# Substitutions in a minibinder against a bacterial SHSP domain-containing protein

The target was an SHSP domain-containing protein from bacteria.

Target sequence: MSTNLQQFRENMTDAWDRLVQGWSQGWNELSRRASGAMTRFGPKRRGDGDEPSRHAQQHALRSSGWGVLAAEVFDDEDRVRVRLEAPGMHKDDLNLTVLDNCLLVRGEKHFEDDRSDGRYRITERAYGVFERSIPLPAAVDSDRAEARYEHGVLRVELPKTAPQGRRRVTVG

Starting minibinder sequence: EEVIISVSPYNSPDKLLVTVEFEGIVVSFLVPVDSEEPQTKTFDGIEFTLELDSDGRIQVRINDGVKEIHVTLNLEEFQ

Backbone model:
Amino acid sequence: MSTNLQQFRENMTDAWDRLVQGWSQGWNELSRRASGAMTRFGPKRRGDGDEPSRHAQQHALRSSGWGVLAAEVFDDEDRVRVRLEAPGMHKDDLNLTVLDNCLLVRGEKHFEDDRSDGRYRITERAYGVFERSIPLPAAVDSDRAEARYEHGVLRVELPKTAPQGRRRVTVG
Amino acid sequence: EEVIISVSPYNSPDKLLVTVEFEGIVVSFLVPVDSEEPQTKTFDGIEFTLELDSDGRIQVRINDGVKEIHVTLNLEEFQ
């Protein structure tokens, strides 16, 4: 009798430990993937005297102010290609600069004001100005950079400036 | 264990782009040629330290929390 109960308890403890281990691994993996992509969205740089609408104020009070702008950096032989998910913007709202061997993307996601007496139930979209810095794996020629914005994705092609000298060192 | 170090000019003659690869992790440093100030960057708990000395040597230290690896190369080797 007590042996069967003890064995049942041990089995449940083992199952719980395996579940917790899987949780930790999944959370750690998600954290690594998301840490560079998390982007702070803020109000326009300074109080410019314009008051936000009631819907904009309500949204700001309920929103975290953080969004995910996922990026891919592809290191090719003669260029670096960057793709940044930036949905719900216009190309004219995006500014690109190469600084300190990073692609610096600045922009603004404009608030979409509603013309009714409704209210927000879910406020997961982030609005406002943002800046995302994307490290580059090689020196690039920013004067010859090309960028396209289509389907909510910013695509940047950055030619490399010169071949790199490489040394491989084996450490015992 | 291998450490891959790449050096290239960076848009001007007064800076170098130094890239360090270790265990699939790539870290880049912009190094003024007249500066001996060490630079440190951490990624996935691995600490990368880069230093350019006055003799034209690149010192790279990699600390993964268990061991520290130290690699020294002369800039002349990257011709």
């Amino acid at each position: 009798m007590s042996t069967n109960l003890q064995q049942f308890r041990e089995n449940m403890t083992d199952a719980w430990d395996r579940l917790v281990q899987g949780w930790s691994q999944g959370w750690n993996e998600l954290s690594r993937r998301a840490s560079g992509a998390m982007t702070r969205f803020g109000p326009k740089r300074r109080g410019d005297g314009d008051e936000p609408s009631r819907h904009a104020q309500q949204h700001a009070l309920r929103s975290s102010g953080w969004g995910v702008l996922a990026a891919e950096v592809f290191d090719d032989e003669d260029r670096v290609r960057v793709r940044l998910e930036a949905p719900g913007m216009h190309k004219d709202d995006l500014n690109l600069t190469v600084l300190d061997n990073c692609l610096l993307v600045r922009g603004e996601k404009h608030f979409e004001d509603d013309r009714s007496d409704g209210r927000y139930r879910i406020t997961e979209r982030a609005y406002g100005v943002f800046e995302r810095s994307i490290p580059l794996p090689a020196a690039v020629d920013s004067d010859r950079a090309e960028a396209r914005y289509e389907h909510g994705v910013l695509r940047v092609e950055l030619p490399k400036t010169a071949p790199q000298g490489r040394r491989r060192v084996t450490v015992g | 264990e291998e450490v891959i170090i790449s050096v290239s000019p960076y848009n001007s003659p007064d800076k170098l782009l130094v890239t360090v690869e270790f265990e699939g992790i790539v870290v880049s440093f912009l190094v003024p040629v007249d500066s001996e100030e060490p630079q440190t960057k951490t990624f996935d708990g691995i600490e990368f330290t880069l230093e350019l000395d006055s003799d034209g040597r690149i010192q790279v230290r990699i600390n993964d929390g268990v061991k520290e690896i130290h690699v020294t190369l002369n800039l002349e080797e990257f011709q």

All structures and effects on binding described here were predicted by computation, and none was measured.

## Binder strands 1 and 7

Trial 1 applied I4->V + V7->I + Y10->G + L73->F to the starting design, which was the first parent. That design could not be placed reliably on the target, so the old residues had no assignable partners. The predicted effect was negative. The variant also lacked a dependable placement, leaving no contacts to explain the result, and it was dropped.

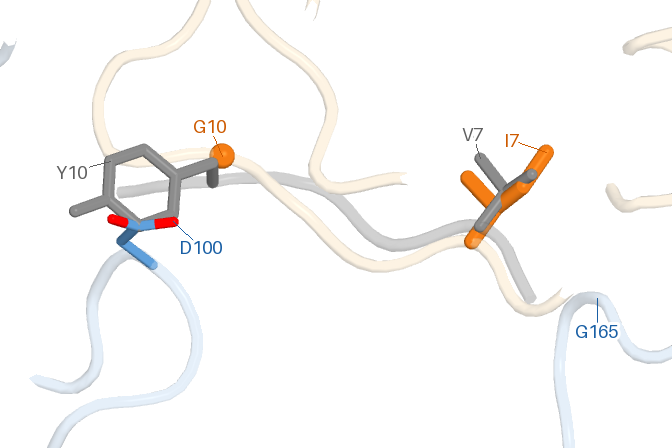
Y10->G and V7->I near target D100 and G165, with the old binder laid onto the new pose, old side chains in gray, new ones in orange and target residues in blue. Throughout, dashed lines are the polar contacts of just the one model drawn; some don't hold up in repeat predictions, and the text doesn't count them.

Trial 2 made V3->I + V7->I + S8->D + V71->I, three substitutions in strand 1 and one in strand 7, again at positions without known partners. This variant was predicted to bind worse than the parent. Slightly larger branched side chains and an added negative charge produced no settled binding mode, and the starting design remained the parent.

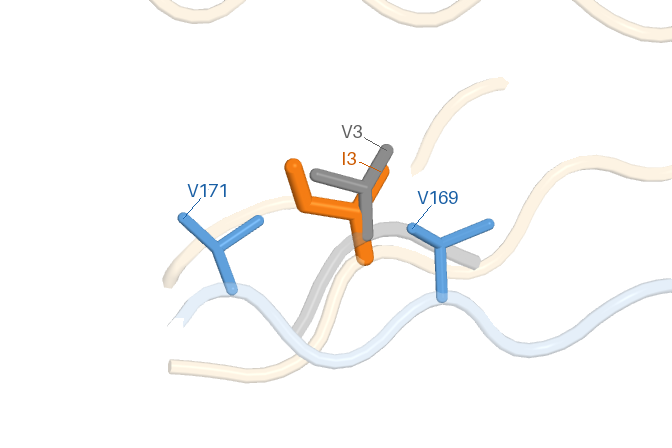
V3->I near target V169 and V171, with the old binder superimposed on the new pose.

## Binder strand 3 and the surrounding sheet

Trial 3 made V26->W in strand 3, where the valine had no defined target contact. The predicted effect was large and positive. The binder now took a well-defined position, with W26 lying against target P135, L136 and P137, where a strand runs into a loop. A broad indole ring suits proline rings and leucine, and it probably covered a nonpolar patch that valine was too small to span. This variant became the parent.

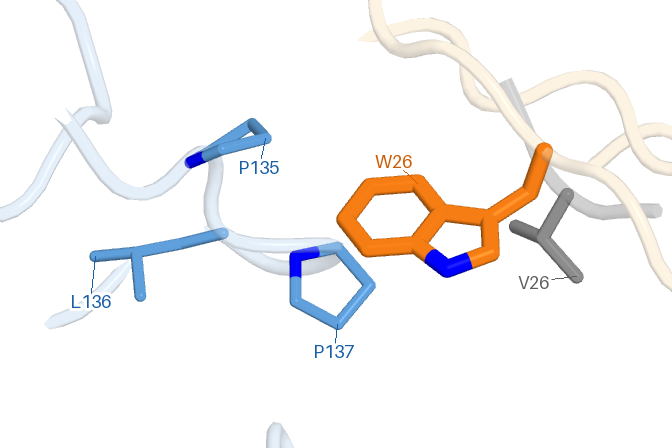
V26->W with target P135, L136 and P137.

Trial 4 tested L30->G further along strand 3, where the leucine rested against target D100. Predicted binding was worse, and the parent was kept. G30 made no consistent target contact, and binder Y10 lost its contact with target A139. Removing the side chain probably cost packing, and glycine's flexibility may also have loosened the strand that carried W26.

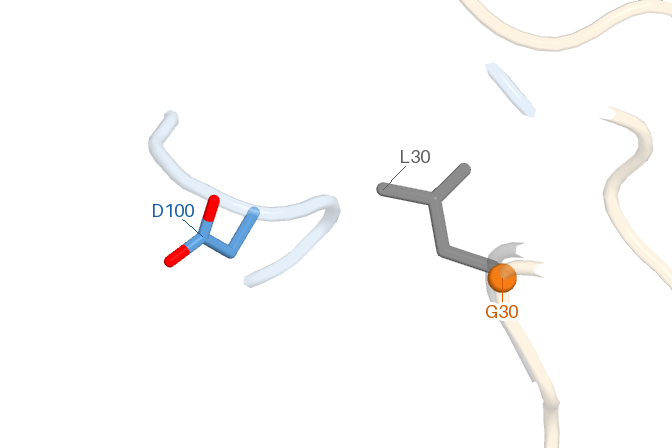
L30->G with target D100.

Trial 5 combined S8->V + L17->M + S28->V + E77->W. In the parent, S8 in strand 1 touched target Q164, and L17 in strand 2 lay against target N101, A138 and A139. Binder S28 in strand 3 hydrogen-bonded to the backbone of target L136, while the binder's loop residue E77 touched target R167. The variant was predicted to bind far worse and was discarded. It no longer had a reliable position on the target. Valine has no hydroxyl to continue the hydrogen bond of S28, which was one plausible cause, but the four substitutions could not be judged separately.

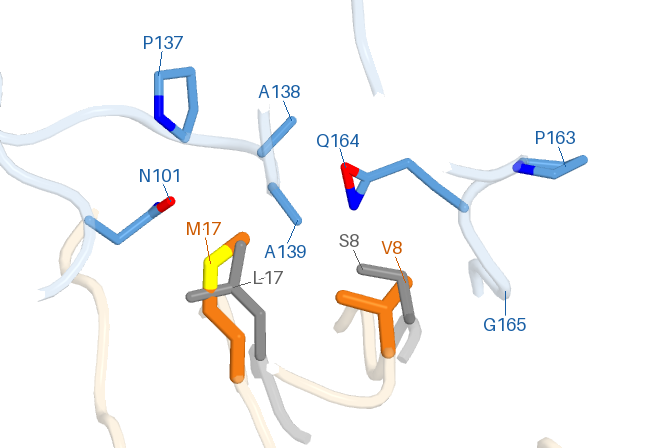
L17->M and S8->V with target N101, P137 to A139 and P163 to G165.

## Along the target's C-terminal segment and nearby loops

Trial 6 made S6->D in strand 1, where the serine touched target Q164 and hydrogen-bonded to target R166. Predicted binding was essentially unchanged. D6 contacted both residues and formed a salt bridge with the arginine. The charge pair may have gained little over the existing hydrogen bond once the cost of drawing charged groups out of water was paid. The parent kept S6.

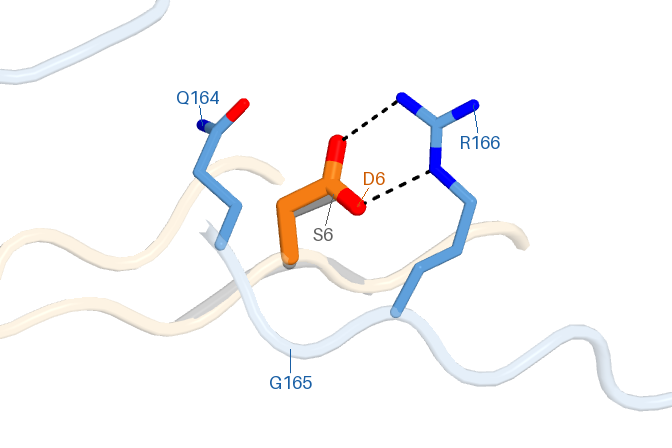
S6->D with target Q164, G165 and R166.

Trial 7 introduced V71->F in strand 7, at a valine that sat against target V169. The predicted effect was neutral. F71 met the same target valine, while binder L73 lost its contact with target R167. The larger ring found no new partner and may have disturbed its neighbor, and the substitution was not carried forward.

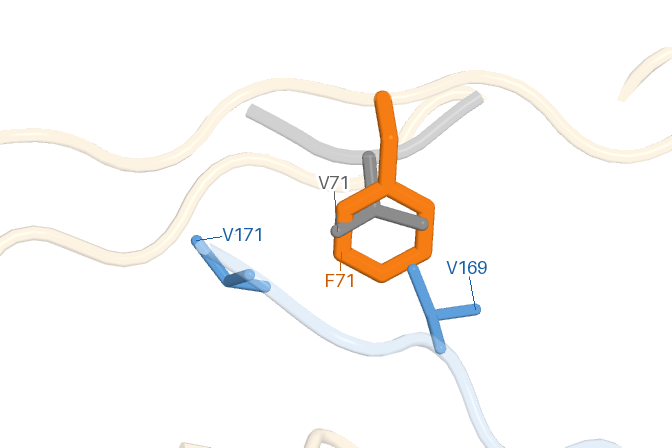
V71->F with target V169 and V171.

Trial 8 tested L17->H, replacing the leucine that lay against target N101, A138 and A139. The variant was predicted to bind about as well as the parent. H17 touched target N101, P137 and A138, and it hydrogen-bonded to N101 and to the backbone of target L136. However, binder S28 lost its own bond to that backbone, and binder D44 lost contact with target R32. The histidine seemed to exchange one set of interactions for another, and L17 stayed.

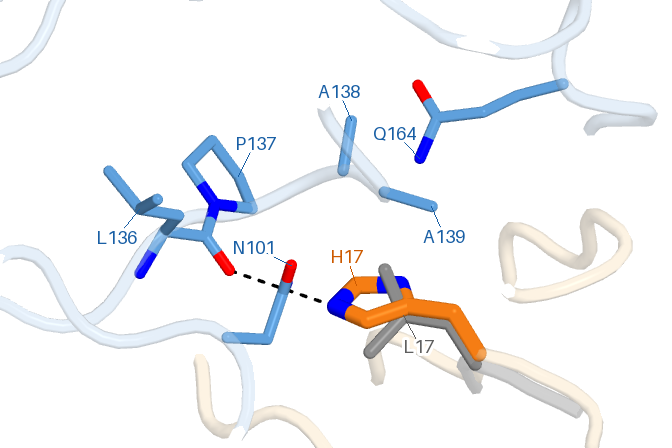
L17->H with target N101, L136 to A139 and Q164.

Trial 9 made I69->V in strand 7, shortening a side chain that touched target V171. Little changed in predicted binding. V69 still reached V171, and binder V3 gained a contact with it, while binder P9 lost its contact with target A162. Either branched nonpolar residue appeared adequate here, and the parent retained I69.

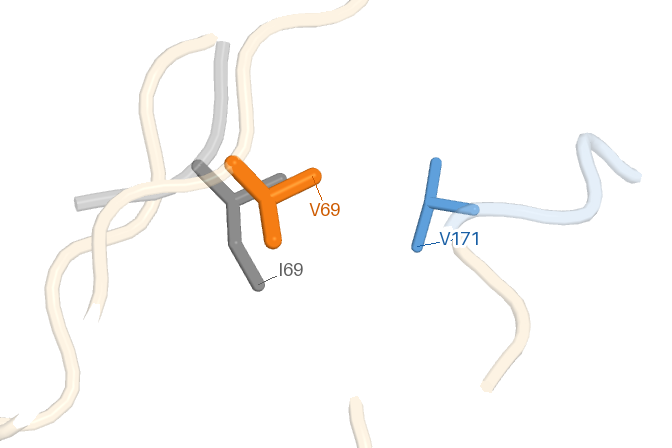
I69->V with target V171.

Trial 10 made E77->D in the binder's C-terminal loop, where the glutamate leaned on target R167. The predicted effect was negligible. D77 hydrogen-bonded to R167 through its own backbone, and binder L73 lost contact with that arginine. A main-chain bond need not depend on side-chain length, which may be why both acids served. The parent was left as it was.

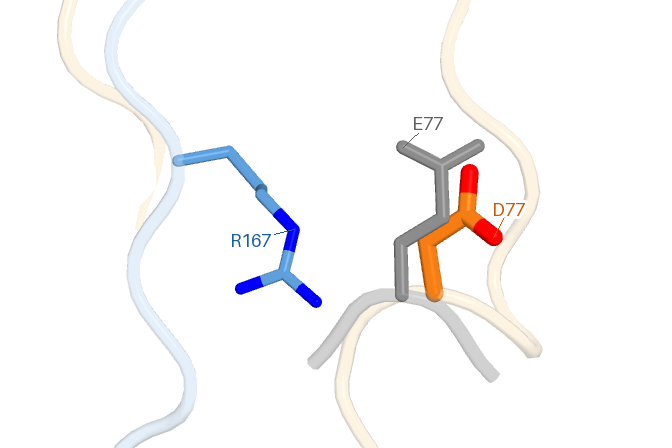
E77->D with target R167.

Trial 11 combined E1->D + E2->M + W26->L + E77->R. Binder E1 shared a backbone hydrogen bond with target V171, and E2 lay against target R168 in a salt bridge. Binder W26 covered target P135 to P137, and E77 touched target R167. The predicted effect was strongly negative, and the variant was rejected. No dependable binding mode remained. Losing the tryptophan was a likely contributor, given trial 3, but the set also removed the acid paired with R168 and put a positive charge near R167, so no single substitution could be blamed.

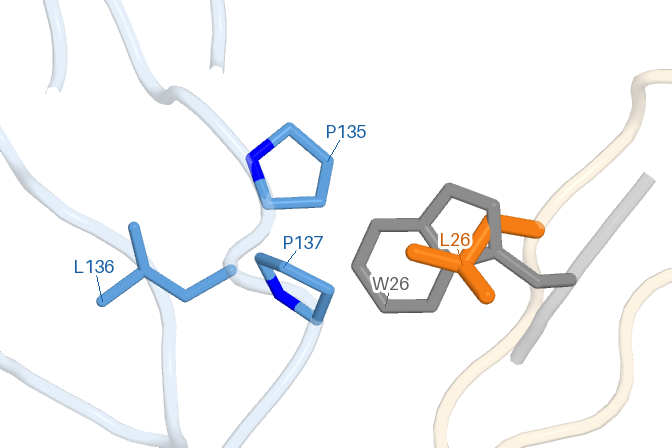
W26->L with target P135, L136 and P137.

Trial 12 tested P9->D at the end of strand 1, where the proline touched target A162. Predicted binding stayed about level. D9 only grazed target A139 and A162, suggesting that close packing at this position contributed little. P9 was retained.

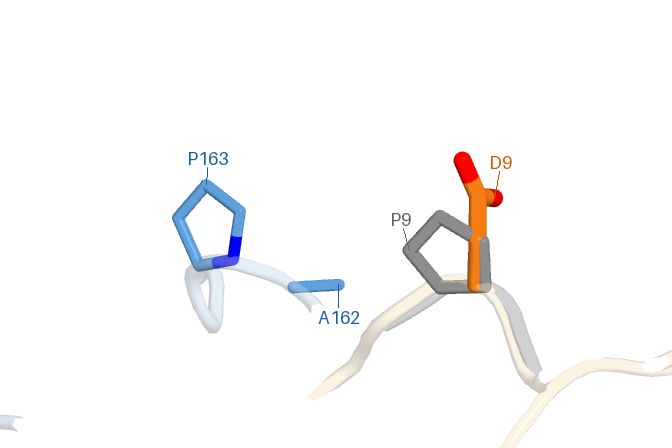
P9->D with target A162 and P163.

## The binder's strand 4 region and outlying positions

Trial 13 made D44->P in the loop after strand 4, where the aspartate touched R32 in a target helix. The variant was predicted to bind better and became the parent. P44 lay against target S31 and R32 and hydrogen-bonded to R32 through its backbone. Binder I25 and F43 also gained contacts with that arginine. Proline may have held the loop in a shape that suited the helix, or the benefit may have come from removing an aspartate that touched the target without forming a salt bridge.

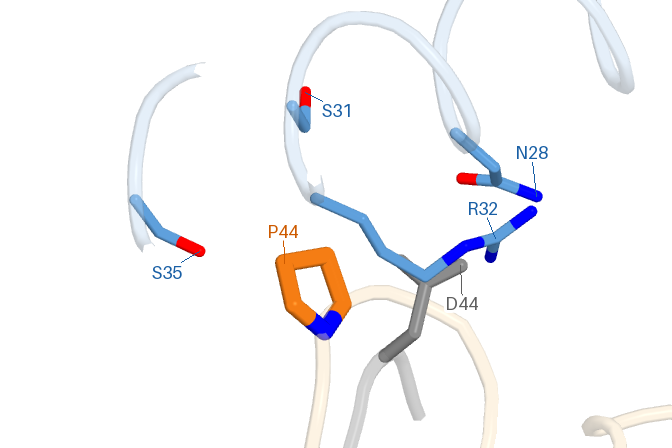
D44->P with target N28, S31, R32 and S35.

Trial 14 applied L30->I + F43->M + K67->R + E77->D. In this parent, L30 touched target D100, F43 touched target R32, the loop residue K67 had no lasting partner, and the backbone of E77 hydrogen-bonded to target R167. The predicted effect was positive, and all four substitutions passed into the new parent. I30, M43 and D77 kept their predecessors' contacts, and R67 only brushed target G172. Binder N11 lost hydrogen bonds to target T161 and the backbone of target V140. These contacts did not explain the gain. Isoleucine's preference for strands or methionine's flexibility might have helped, but only E77->D had been tried alone, with no clear effect in an earlier parent.

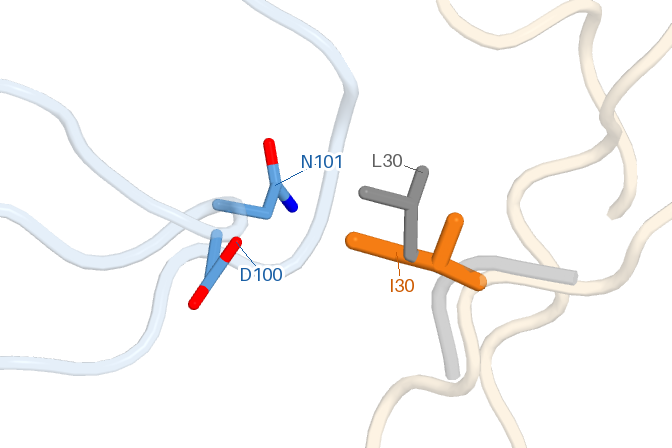
L30->I with target D100 and N101.

Trial 15 made P44->Q, replacing the proline that touched target S31 and R32 and hydrogen-bonded to the latter. The variant was predicted to bind much like the parent, which was kept. Q44 had no persistent target contact, and binder I25 and M43 both lost touch with R32. Because these losses cost so little, the helix contacts were probably dispensable in this parent. The gain in trial 13 may therefore have owed more to removing aspartate than to adding proline.

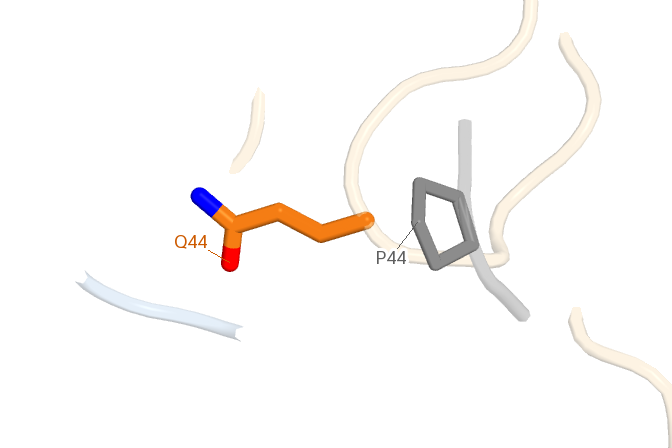
P44->Q with the old binder laid onto the new pose and no target residue near enough to be drawn.

## The interface as a whole

The best design came from trial 14 and was predicted to bind far better than the start, with a confidently modelled interface. It carried V26->W + L30->I + F43->M + D44->P + K67->R + E77->D.

Final sequence: EEVIISVSPYNSPDKLLVTVEFEGIWVSFIVPVDSEEPQTKTMPGIEFTLELDSDGRIQVRINDGVREIHVTLNLEDFQ

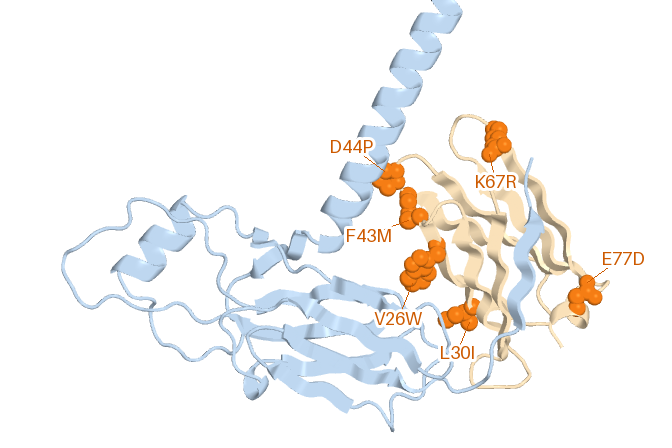
The final complex, with the target in pale blue, the binder in pale orange and side chains that differ from the start as orange spheres.

Above all, the predictions favored tryptophan at binder position 26, laying a large aromatic surface over target P135 to P137. Around it, the small hydroxyl-bearing binder residues S28 and T19 hydrogen-bonded to the backbones of target L136 and P137, respectively. Binder Y10 and L17 covered target N101 and A139, with histidine also tolerated at 17. Binder position 30 was suited to leucine or isoleucine against target D100.

The favored model also paired binder strand 1 with the target's C-terminal segment. Binder E1, V3, I5 and V7 made backbone hydrogen bonds to target V171, V169, R167 and G165, respectively, an arrangement that calls for an extended chain with an available edge. The acidic binder residue E2 paired with target R168, while nonpolar side chains at binder positions 4, 69, 71, 73 and 78 packed along the segment. Either acid served at binder position 77, and proline or glutamine appeared preferable to aspartate at 44.

The predictions argued against valine at binder position 26 and glycine at 30. Less certainly, because the substitutions came in groups, they argued against leucine at 26, losing the hydroxyl at 28, or removing the acids at 2 and 77. An added salt bridge at binder position 6 and extra bulk at 71 brought no clear predicted advantage.